Designing a minibinder against acyl carrier protein

An exposed leucine stands out among the acidic side chains at this site on acyl carrier protein, the target of a 93-residue helical minibinder.

Target sequence: MSRTDDQVKQLLVEQFGVPAERIAADQALQELSLDSLALEELRTVAEEHFDIDLETAVIGIRDTVGALVSVIEDAVINSTVAGR

Starting binder: SEALAELLRAYAERRELAAEVRREGAEELAAKLEHFLDALLGPLADVQRMEAAAGGDPEGEAAVRDTIRRISDVLDRRIGNLIRQHEEERRRQ

Nothing here is measured: structures and outcomes alike are computed predictions. Each variant makes substitutions in the best binder so far, called the working design, and is compared with it.

What is the effect of N81->L on binding?

Prediction: Unfavourable; binding suffers. In the binder's third helix, N81 hydrogen-bonds to target E48. Leucine touches target E47 and E48 but cannot form that bond, and binder R78 also loses its salt bridge to target E40. The starting design stays.

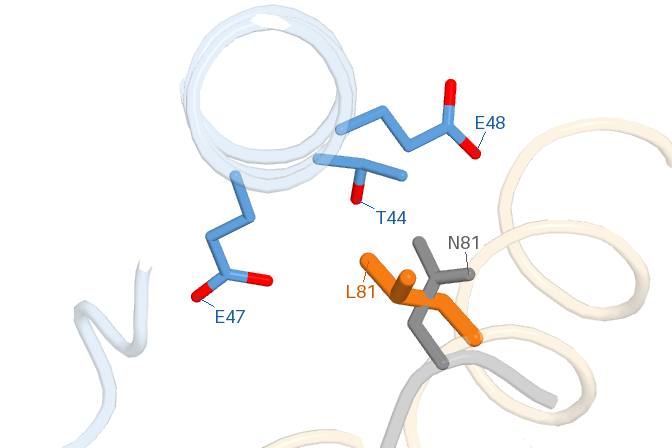
N81->L beside target T44, E47 and E48, with the old side chain gray, the new one orange and target residues blue. These views use one predicted model apiece and draw its polar contacts as dashes; the text counts only contacts that most of the models share.

How does I71->F + S72->R rate as a modification?

Prediction: Beneficial, most likely. Phenylalanine rests on target L37 as isoleucine does, perhaps covering it more fully, while position 72 has no lasting target contact before or after. Elsewhere, binder L40 and P43 gain contacts while R78 and Q85 lose some. Neither third-helix substitution can be credited alone, and both enter the working design.

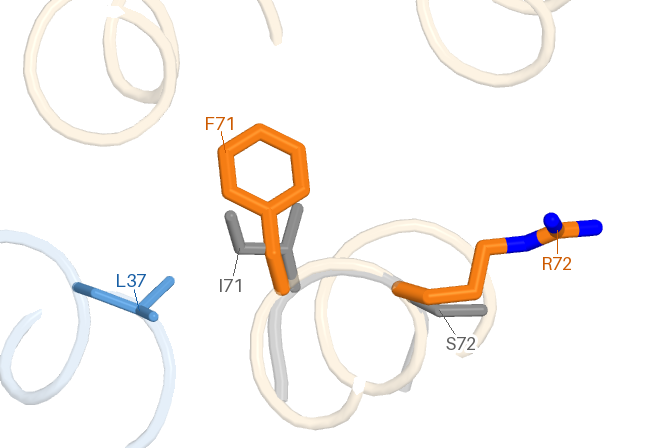
I71->F + S72->R, shown with target L37.

How would you describe the impact of N81->L on this new background?

Prediction: Strongly negative, most likely. Leucine again touches target E47 and E48 at the cost of the hydrogen bond to E48. No other contacts change, which suggests that the polar amide itself matters. N81 stays.

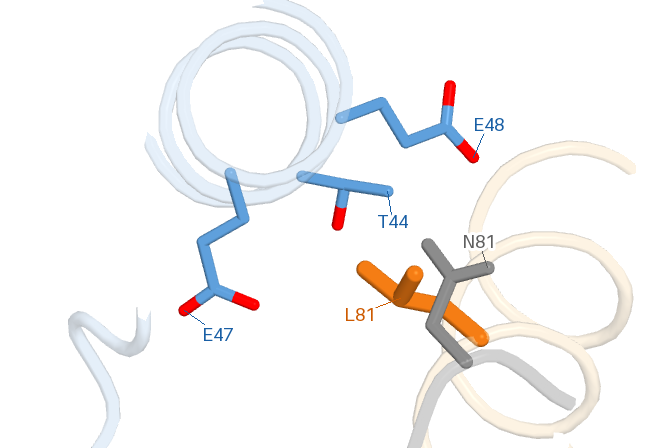
N81->L near target T44, E47 and E48.

Should P43->G + N81->Q be considered a gain-of-binding variant?

Prediction: No, it loses a great deal of binding and is dropped. In the working design, P43 in the second helix lies against target S36 and L37, and N81 bonds to target E48. The variant cannot be placed reliably on the target, so there are no new contacts to explain the loss.

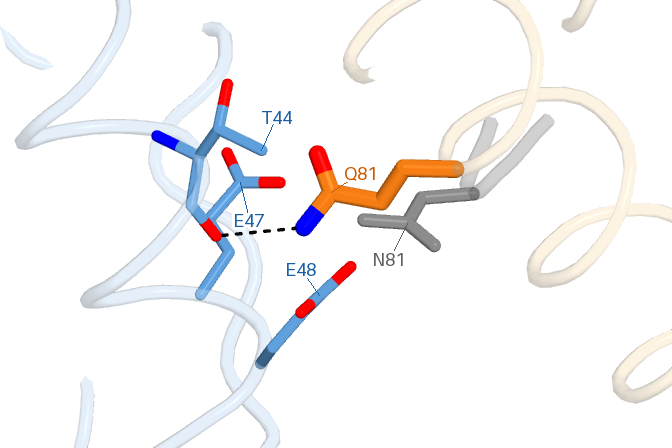
The N81->Q substitution with target T44, E47 and E48.

Should P43->I be avoided?

Prediction: Not necessarily; it is about neutral. Isoleucine meets target S36 and L37 just as proline does, so the ring seems dispensable for this contact. The working design keeps proline.

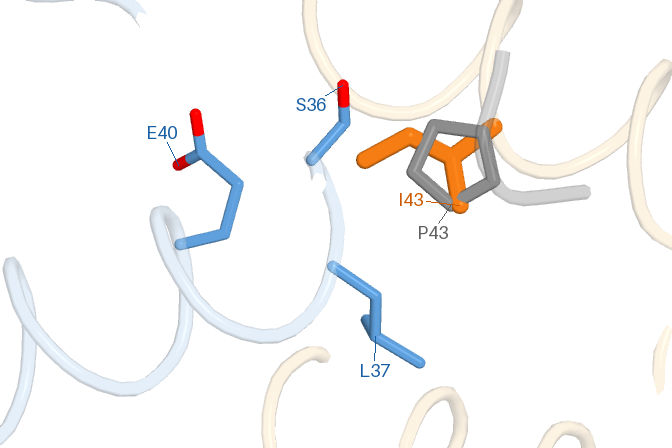
P43->I beside target S36, L37 and E40.

What effect does L40->E + F71->M have on binding?

Prediction: Very unfavourable; binding suffers greatly. Beforehand, binder L40 touches target E40 and binder F71 touches target L37; afterwards, no dependable bound arrangement emerges. Repulsion between the new glutamate and target E40 is plausible, though the methionine may contribute. Neither is kept.

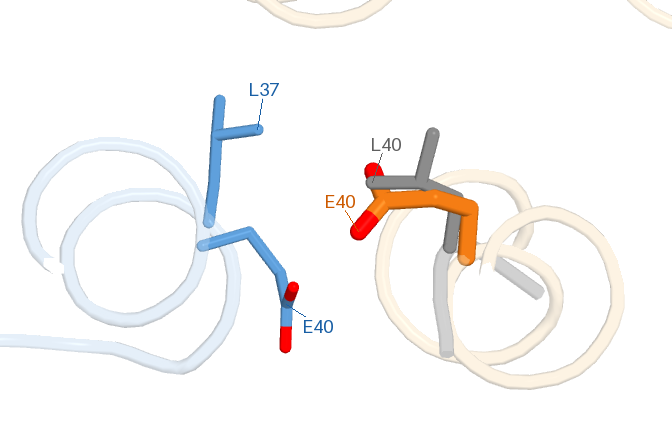
L40->E near target L37 and E40, with the variant laid onto the earlier design's pose.

How would you rate V74->L + Q85->R?

Prediction: Most likely beneficial. In the third helix, V74 touches only target E41, whereas the longer leucine reaches E40 too. Binder Q85 has no stable partner, but arginine hydrogen-bonds to the backbone of target E47 and I52, bringing positive charge to an acidic surface. Either could account for the gain, and both are carried forward.

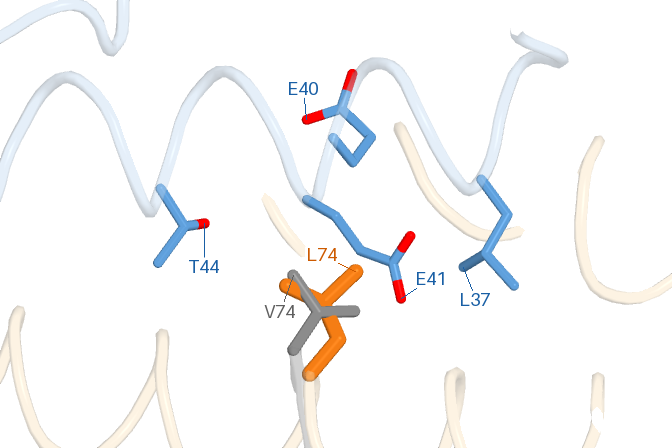
V74->L among target L37, E40, E41 and T44.

What impact does R78->K have on binding?

Prediction: Positive, most likely. Lysine preserves this third-helix position's contact with target T44 and salt bridge to E47, without arginine's close approach to the positive target R43. Reduced repulsion may explain the gain, and binder L74 now reaches target T44 as well. K78 joins the working design.

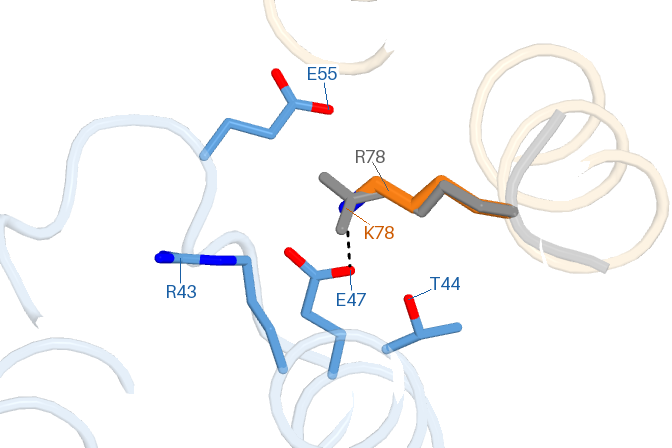
R78->K with target R43, T44, E47 and E55.

Does P43->Y + R85->Q count as a gain-of-binding variant?

Prediction: No, it loses binding. Tyrosine keeps target L37 and trades contact with S36 for a hydrogen bond to D35. Glutamine gives up both links that binder R85 now makes, to the backbone of target E47 and the charge of D51. That loss may outweigh the new bond, and the pair is set aside.

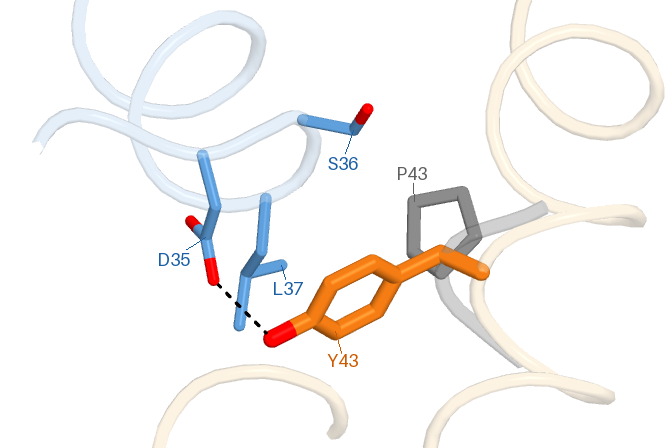
P43->Y beside target D35, S36 and L37.

Should F71->W + L82->A be avoided?

Prediction: Yes, binding drops. Despite its size, tryptophan only grazes target L37, and alanine loses the contact between binder L82 and target E55. Binder K78 also switches its salt bridge from target E47 to E40, close to R43. Poorer packing at either substituted position could be responsible; neither change is retained.

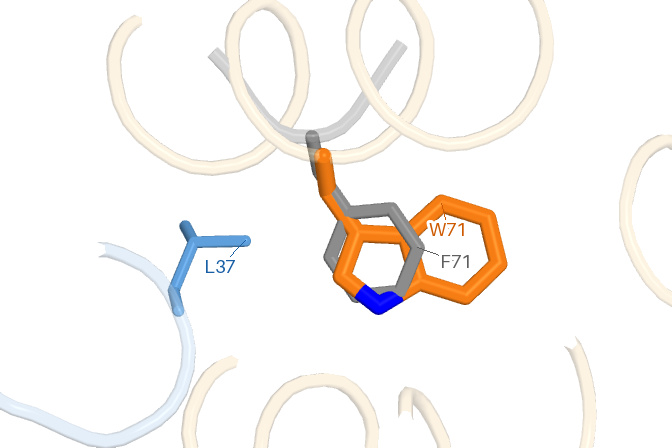
F71->W next to target L37.

How would you characterise the effect of R77->K + K78->Y?

Prediction: Highly unfavourable; binding falls sharply. Lysine at 77 keeps the contact with target T44 and salt bridge to E48, but no longer lies against E48. Tyrosine replaces the salt bridge to target E47 with a hydrogen bond. Losing a positive charge here is probably costly, and the working design stands.

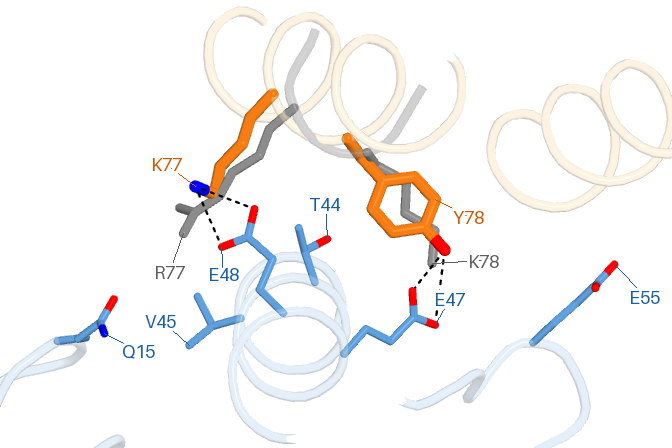
R77->K + K78->Y with target residues including T44, E47 and E48.

How does K32->Q rate as a modification?

Prediction: Neutral, most likely. Glutamine in the second helix still touches target E55 but loses lysine's salt bridge to target D53, suggesting that this charge pair adds little. K32 remains.

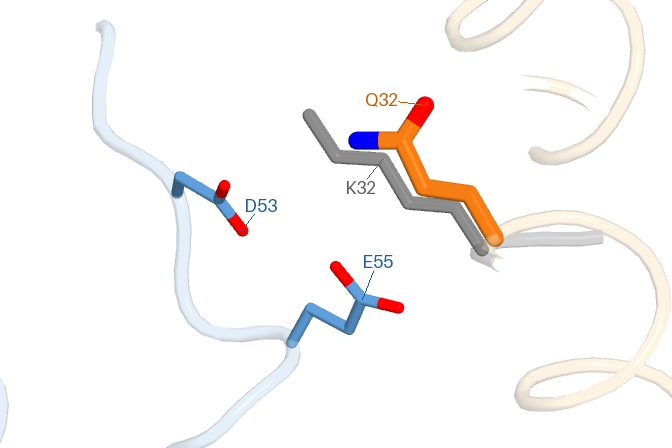
K32->Q near target D53 and E55.

How would you describe the impact of L40->F?

Prediction: Most likely very negative. Leucine sits against target E40, whereas phenylalanine finds no consistent contact, and binder L74 and K78 both lose target T44. The bulky ring may disturb how the neighbouring helix seats. Leucine is retained.

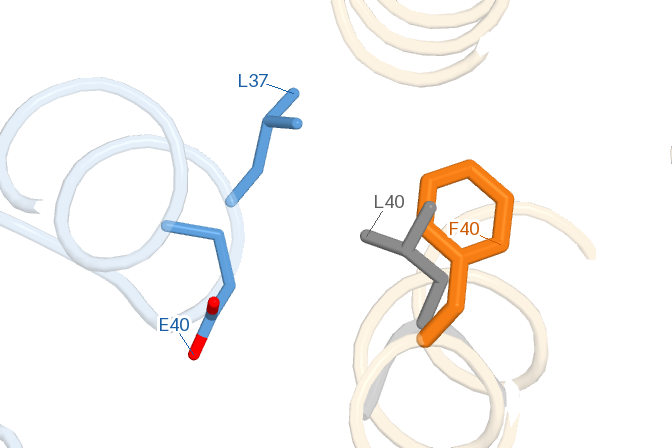
L40->F with target L37 and E40.

Is L40->G + R77->E a gain-of-binding variant?

Prediction: No, it loses binding. Glycine has no side chain to reach target E40. Glutamate at 77 still touches target T44 but cannot pair with E48. Binder R84 and R85 form salt bridges to that residue instead, perhaps softening the loss. The variant is dropped.

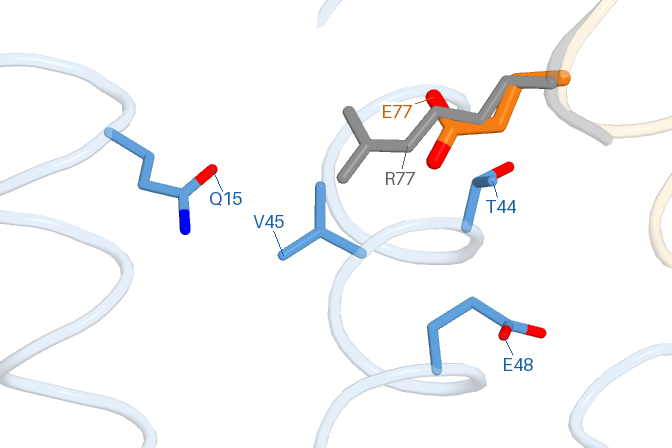
R77->E among target Q15, T44, V45 and E48.

Should R70->H + L74->M be avoided?

Prediction: Yes, binding drops steeply. Binder R70 lies along target L37 and E41 and forms a salt bridge to E41; histidine offers only a hydrogen bond to E41. Methionine keeps target E40 and E41 but loses T44, which also slips away from binder R77 and K78. The third helix seems less well seated, and neither substitution is adopted.

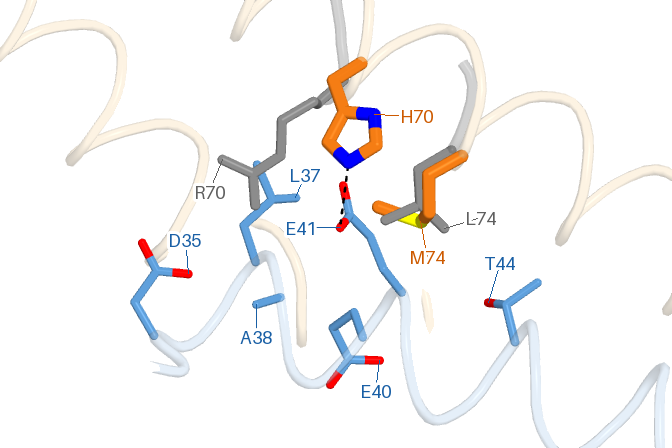
R70->H + L74->M with target residues including L37, E40, E41 and T44.

What is the effect of P43->L + R77->I on binding?

Prediction: Very unfavourable; binding suffers badly. Leucine preserves the contacts with target S36 and L37, but isoleucine scarcely reaches T44 and E48 and cannot form arginine's salt bridge. Binder L40, F71 and L74 each lose a contact too. Position 77 is the likelier cause, though it is not isolated. Neither change is kept.

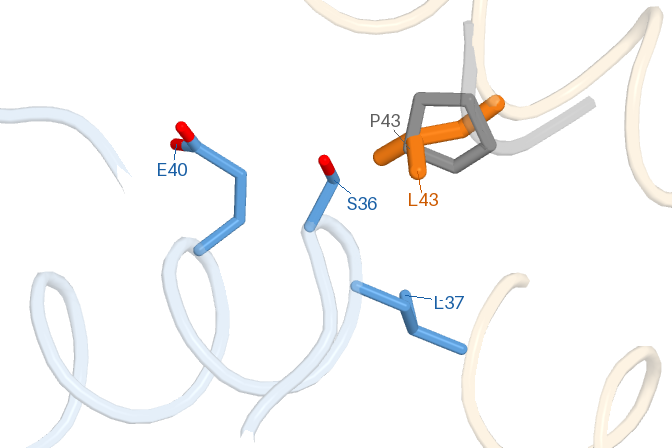
P43->L beside target S36, L37 and E40.

How would you rate K78->S?

Prediction: Harmful, most likely. Serine hydrogen-bonds to target T44, but it is short and uncharged, and lysine's salt bridge to target E47 disappears. The new bond apparently does not compensate, so K78 stays.

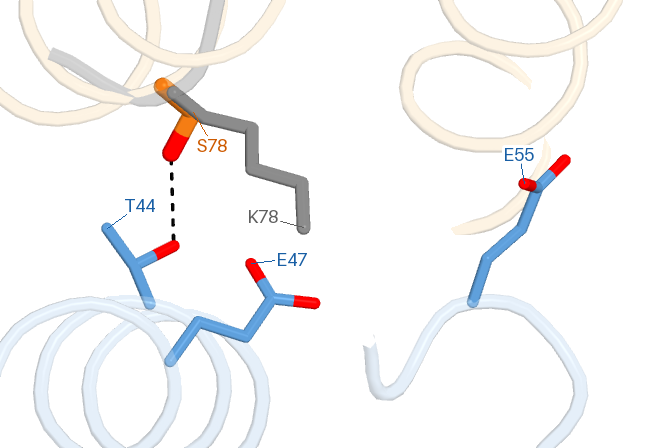
K78->S near target T44, E47 and E55.

The best design overall carries I71->F + S72->R + V74->L + R78->K + Q85->R. It is predicted to bind far better than the start, with a confidently modelled interface.

Final binder: SEALAELLRAYAERRELAAEVRREGAEELAAKLEHFLDALLGPLADVQRMEAAAGGDPEGEAAVRDTIRRFRDLLDRKIGNLIRRHEEERRRQ

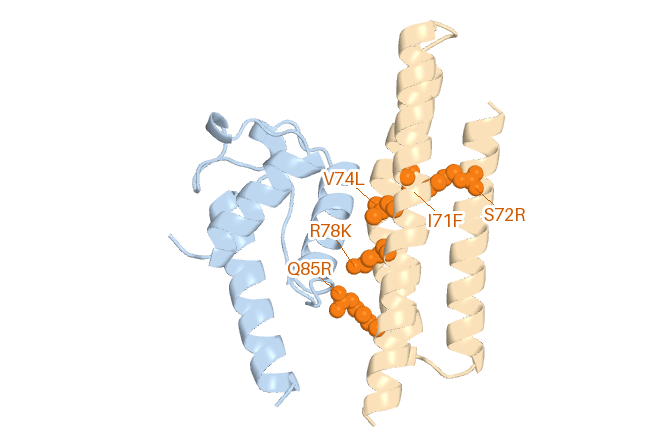
The whole final complex, with the target pale blue, the binder pale orange and side chains that differ from the start as orange spheres.

What does this target want from a binder?

The predictions favour a helix that lines up positive side chains with the target's acids: binder R70 with target E41, R77 with E48, K78 with E47 and R85 with D51. Lysine is preferred at 78, probably because arginine comes too near target R43, and binder N81 supplies a hydrogen bond to target E48. Alongside these, they favour well-fitted nonpolar side chains: binder F71 on target L37, L40 on target E40, and L74 across target E40, E41 and T44. Binder position 43 accepts proline or isoleucine, and 32 accepts lysine or glutamine.

Single substitutions argue against leucine at 81, phenylalanine at 40 and serine at 78. Paired substitutions suggest, less certainly, avoiding acids at 40 or 77, tryptophan at 71, and replacement of the arginines at 70, 77 and 85.